# A minibinder against a small Spirochaeta aurantia protein

The starting design was a 94-residue minibinder that laid its first two helices across the strands and loops of its target, the uncharacterized 12.7 kDa protein in the trpE 5' region of Spirochaeta aurantia.

Target: MATDASYAAFVVDQAGPRLRVRVGRMFGEYALYVDEKVVGFLCDNRTLLKPTDAGREFFENPEIGHPYPGAKDYWVADDVVEEAPRFQDLLRVTAAALPAPKPRKAKTKTPGAQP

Starting design: SDEYIEVIGFLRSVQLRKARKGEGFTKEAKEEFLDYIEYYEGDMSKAILKLLRSFVKKLEEASKTPEGIKKLPDITEFYLIAFLQLAEEELKNQ

Co-folded model of the target and the binder:
Amino acid sequence: MATDASYAAFVVDQAGPRLRVRVGRMFGEYALYVDEKVVGFLCDNRTLLKPTDAGREFFENPEIGHPYPGAKDYWVADDVVEEAPRFQDLLRVTAAALPAPKPRKAKTKTPGAQP
Amino acid sequence: SDEYIEVIGFLRSVQLRKARKGEGFTKEAKEEFLDYIEYYEGDMSKAILKLLRSFVKKLEEASKTPEGIKKLPDITEFYLIAFLQLAEEELKNQ
């Protein structure tokens, strides 16, 4: 059970150059960050995004996924990922709906950075 | 914010799946886990940090022997429950 590095690269590619998007490696899965906020996870070669009121309109009938047992509901966004402009708008509104990240300590290493 | 709870919860669930397959807690997994703990350190209480660091030490020690590796699923699950209970209690008191 894992997410291929090529899938993670594809997702970042679909997010385009205008958003500050990165992934953080997590034991063969990934966290997905926009503007240093966790907007979701890449798990089992699927994209799970945090549900927000603003993001709801991007789905007709969203499939629910859980990145781990007992987690709150996430939306499976695989179909949206395939449409880059739609995915980019979804990421933008999702990140805007989330709290700003706390300031980090100086010289804190970015976890899960790609080599 | 509760972002660190989601991230650490996810990391531990991935570790639990690996432990159930008989995989030990590798040096690479330890380094990744510690990096995430340090990154989110400012979001965490001292009690949470102590719990997470104890978890890392327990997994590392257990992974030194085949007998310990067999116990990794139980150790991981115990510390996950303890982590979630403590984190939830602290959120309620804010």

On binder helix 1, Phe10 sat among target Met26, Glu29, Phe41, Cys43, Pro67 and Tyr68. Both helices gathered around target Phe27, while helix 2 also reached the target's Arg25 and its basic C-terminal stretch. All structures and outcomes here are computed predictions, untested by experiment.

## The two helices and the binder's N-terminus

The mutant F10M/L11Y/Y36F was predicted to bind more weakly than the start, though with some doubt, and was set aside. Binder Met10 kept the neighbours of Phe10. Binder Phe36, lacking a hydroxyl, lost the hydrogen bond to the backbone of target Arg25, while Tyr11 formed one. No single change could be blamed.

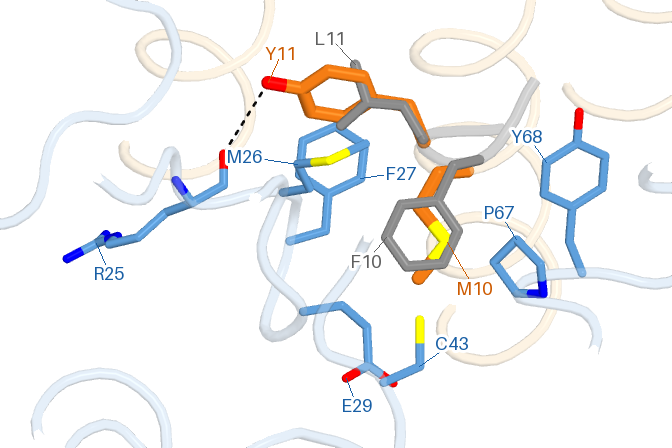
F10M and L11Y near target Arg25, Met26, Phe27 and Tyr68, with old side chains in gray, new ones in orange and target residues in blue. Here and below, any dashes link polar atoms that lie close in one sampled model; a bond that most other predictions lack is treated as absent in the text.

With S1Y, predicted affinity was lower, so the start remained the working design. Binder Ser1 had only grazed target Lys102, and the mutant could not be placed reliably on the target. So faint a contact did not explain the loss.

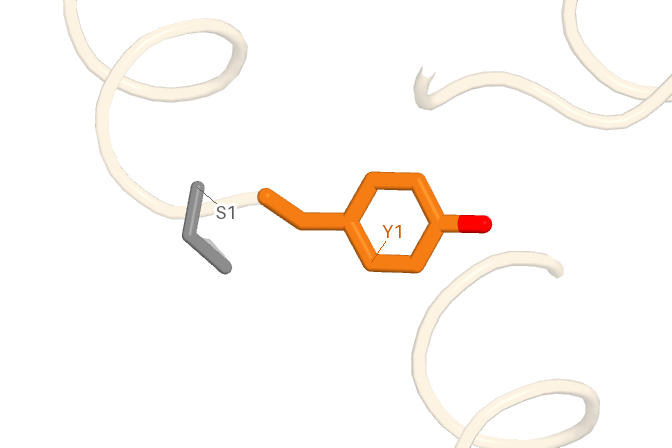
S1Y, with the old binder laid onto the new pose and no target residue near enough to draw.

Q15L was predicted to bind far more tightly and became the working design. Binder Gln15 had rested against target Phe27, whereas Leu15 made no consistent target contact in this model, so the contacts did not account for the gain. Leucine favors helices and may have steadied helix 1.

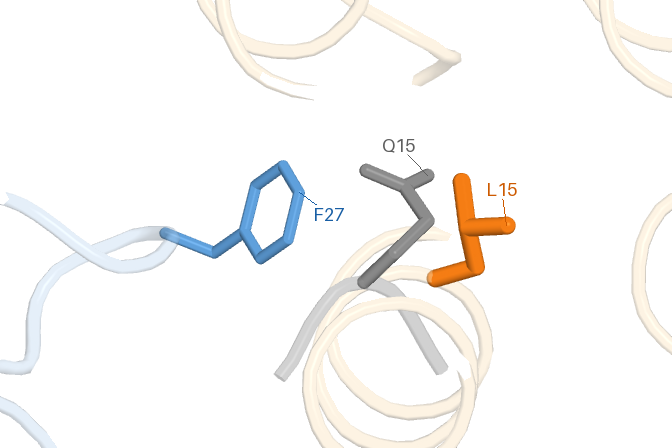
Q15L beside target Phe27.

For V7Y/G42W, predicted affinity was far lower, and both changes were dropped. Binder Val7 had touched target Met26 and Phe27, and the backbone of binder Gly42 had hydrogen-bonded to target Lys102. The mutant had no dependable placement. Either large ring may have crowded the interface.

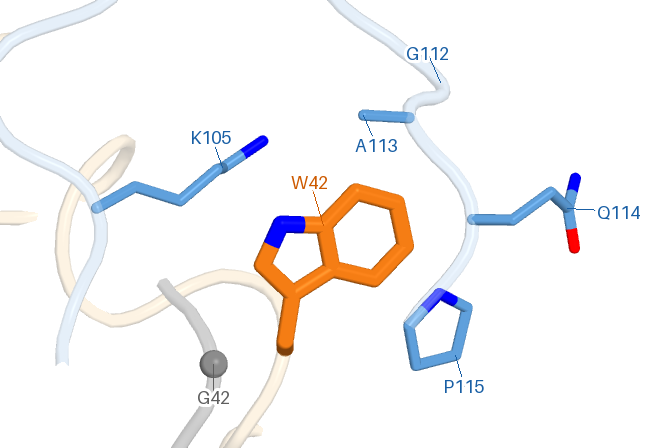
G42W with target Lys105 and Gly112 through Pro115.

## Helix 2 along target Arg25, Met26 and Phe27

Y36Q left predicted affinity about the same and was not kept. Binder Gln36 still met target Pro111 but gave up the tyrosine's contact with Met26 and its hydrogen bond to the Arg25 backbone. Either these were dispensable, or new interactions compensated, such as a salt bridge from binder Glu38 to target Lys107.

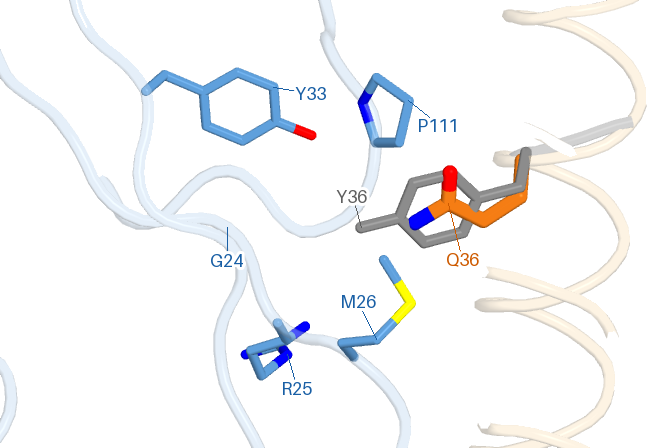
Y36Q among target Gly24, Arg25, Met26, Tyr33 and Pro111.

E32L/E38Q was predicted to bind more weakly than the working design and was discarded. Binder Glu32 had formed a salt bridge with target Arg25 and a hydrogen bond to the Phe27 backbone; leucine could make neither and simply leaned on Phe27. Binder residue 38 was marginal in both forms, which made position 32 the likelier cause.

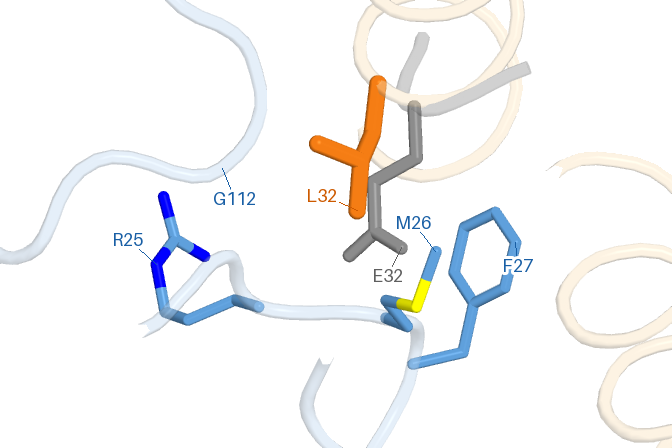
E32L near target Arg25, Met26 and Phe27.

L11M/Y36H/G42V had lower predicted affinity and was not adopted. Binder Met11 reached target Met26 as well as Phe27, while His36 lacked the hydrogen bond to target Arg25. Binder Val42 traded a backbone hydrogen bond to target Lys102 for contact with Lys102 and Lys105. The salt bridge from binder Glu32 also disappeared, leaving several possible causes.

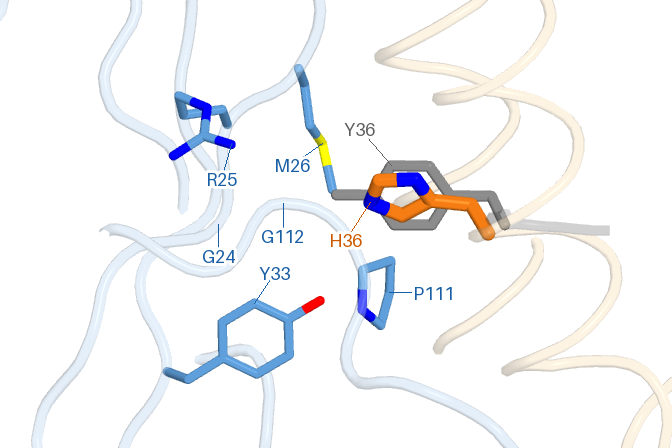
Y36H among target Gly24, Arg25, Met26, Tyr33 and Pro111.

## The target's Tyr68 loop, Phe27 and C-terminal stretch

G9R/A29D was predicted to bind more weakly, and the working design stood. Binder Arg9 lay against target Tyr68, and binder Asp29 against target Phe27, where the smaller originals had only brushed them. A carboxylate pressed against a nonpolar ring may have been costly, though binder Glu6 also lost its hydrogen bond to target Tyr74.

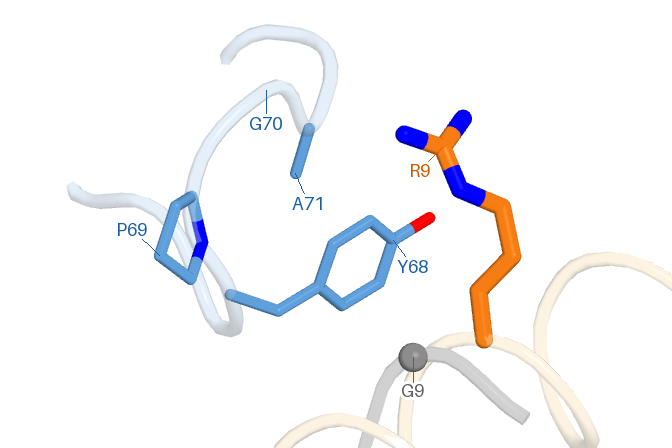
G9R beside target Tyr68, Pro69, Gly70 and Ala71.

With S1D/G9R/Y39F, predicted affinity was higher, and all three changes joined Q15L in the working design. Binder Arg9 lay along target Tyr68 and this time hydrogen-bonded to the Pro69 backbone. Binder Phe39 kept the tyrosine's contacts with target Arg104, Thr108 and Pro111, minus a backbone hydrogen bond, and Asp1 found no regular partner. Elsewhere, binder Glu3 and Glu6 gained salt bridges to target Arg104 and Lys50, respectively. Arginine's long chain and hydrogen-bonding tip plausibly suited the loop, but its contribution was not isolated.

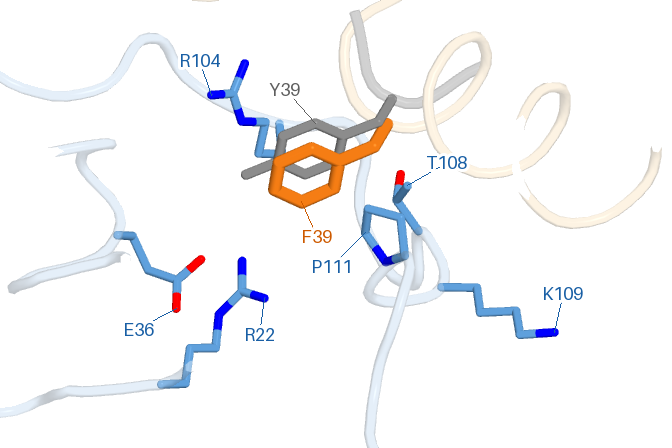
Y39F near target Arg104, Thr108, Lys109 and Pro111.

V14M made no appreciable difference to predicted affinity, and valine stayed. Both side chains touched target Phe27 and Glu29, suggesting that the site accepted a longer nonpolar residue without rewarding it. Some contacts elsewhere lapsed, including a salt bridge from binder Arg17 to target Asp44.

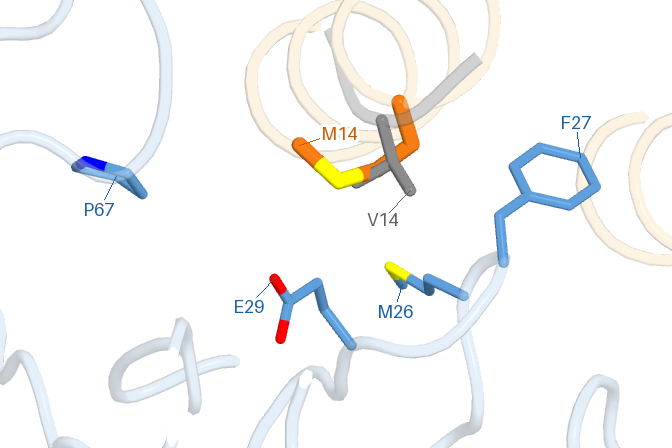
V14M with target Met26, Phe27, Glu29 and Pro67.

R9A/L15Q/D35S was predicted to bind far more weakly and was rejected. Binder Ala9 still met target Tyr68 but lost the bond to Pro69. Binder Leu15 had touched target Phe27 in the working design, whereas Gln15 held no lasting contact. Binder Ser35 hydrogen-bonded to the backbone of target Gly112, replacing aspartate's salt bridge to Lys109. Undoing Q15L probably mattered, given its effect alone, although the other changes may have added to the drop.

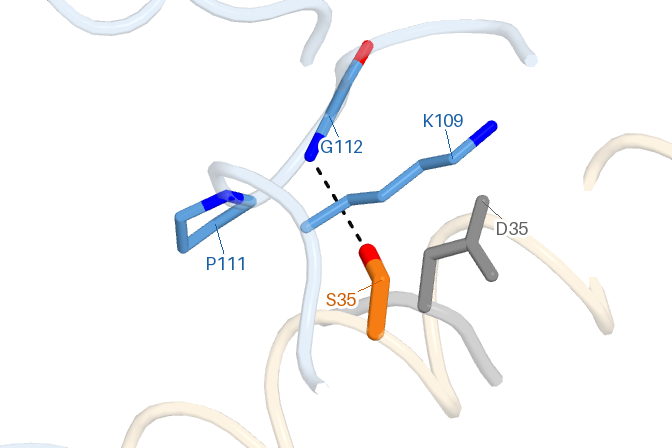
D35S near target Lys109, Pro111 and Gly112.

## Around target Met26

L11M/Y36H was predicted to bind slightly more tightly and was carried forward. Binder Met11 touched target Met26 and Phe27, as leucine had. Binder His36 kept the hydrogen bond to the backbone of target Arg25 and added contact with Gly24. The same pair had accompanied lower predicted affinity alongside G42V, which cast suspicion on Val42, although the working design had also changed in between.

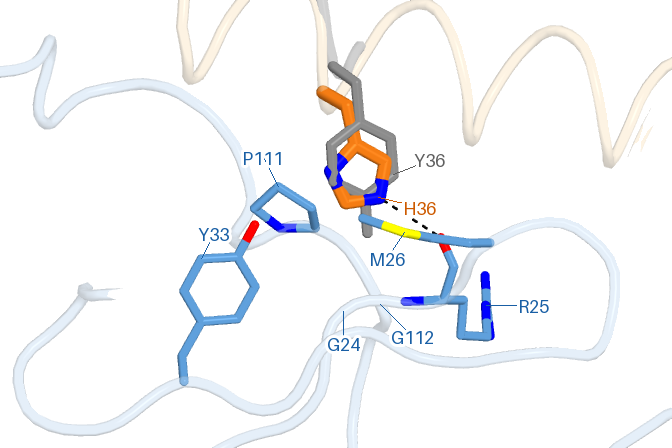
Y36H with target Gly24, Arg25, Met26, Tyr33 and Pro111.

For F10M/V14T, predicted affinity was lower, and neither change was kept. Binder Met10 again retained the neighbours of Phe10, and Thr14 added a hydrogen bond to the backbone of target Met26, while binder His36 lost touch with target Met26 and Pro111. A flexible methionine may have filled the pocket less well than a flat ring, which would fit both mutants containing F10M, but it was never tried alone.

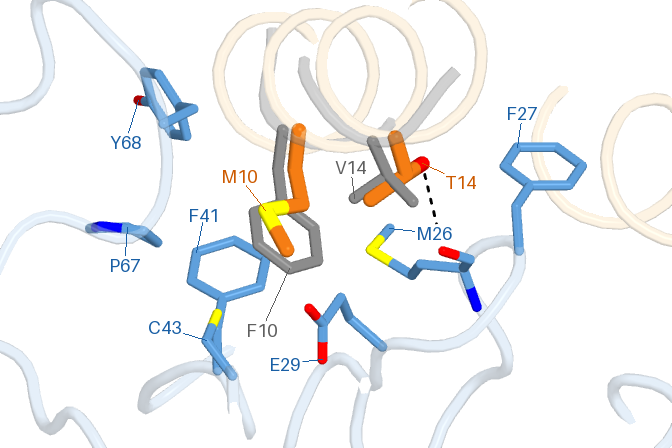
F10M and V14T among target Met26, Phe27, Glu29, Phe41 and Tyr68.

E6F/V7Y was predicted to bind far more weakly and was dropped. Binder Glu6 had paired with target Lys50, and Val7 had sat against target Met26; the mutant's position on the target was uncertain. Phenylalanine could not supply that salt bridge, and both mutants containing V7Y suggested limited room at position 7.

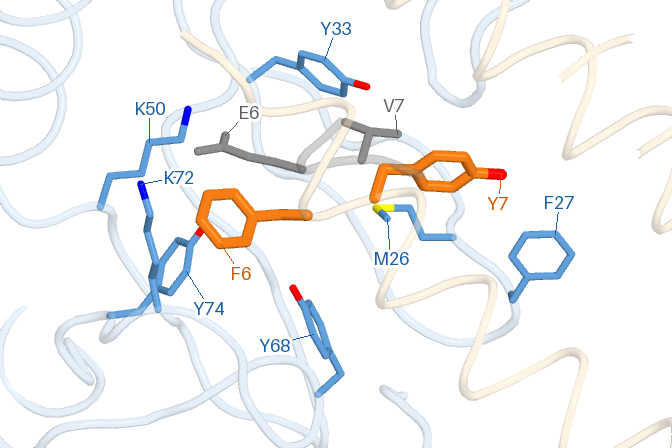
E6F and V7Y near target Met26, Phe27, Lys50, Tyr68 and Tyr74.

## The interface as a whole

The best design carried S1D/G9R/L11M/Q15L/Y36H/Y39F. It was predicted to bind far more tightly than the start, with a confidently modelled interface.

Final design: DDEYIEVIRFMRSVLLRKARKGEGFTKEAKEEFLDHIEFYEGDMSKAILKLLRSFVKKLEEASKTPEGIKKLPDITEFYLIAFLQLAEEELKNQ

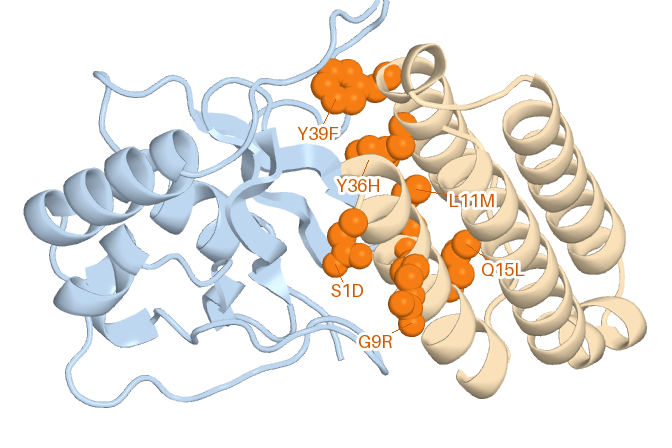
The final complex, with the target in pale blue, the binder in pale orange and side chains that differ from the start as orange spheres.

The predictions favored a binder that surrounded target Met26 and Phe27 with nonpolar side chains: compact Val7, aromatic Phe10, methionine or leucine at 11, and valine or methionine at 14. Leucine at 15 was the only change shown to raise predicted affinity by itself. Around this core, they favored binder Glu32 paired with target Arg25, Arg9 along the target's Tyr68 loop, and an aromatic residue at 39 with acidic neighbours facing the target's basic tail. Binder position 36 accepted tyrosine, histidine or glutamine.

The predictions argued against tyrosine at binder position 1. On the evidence of combined changes only, they also disfavored large rings at 6 and 7, methionine at 10, aspartate at 29, loss of the acid at 32, and bulky replacements for Gly42.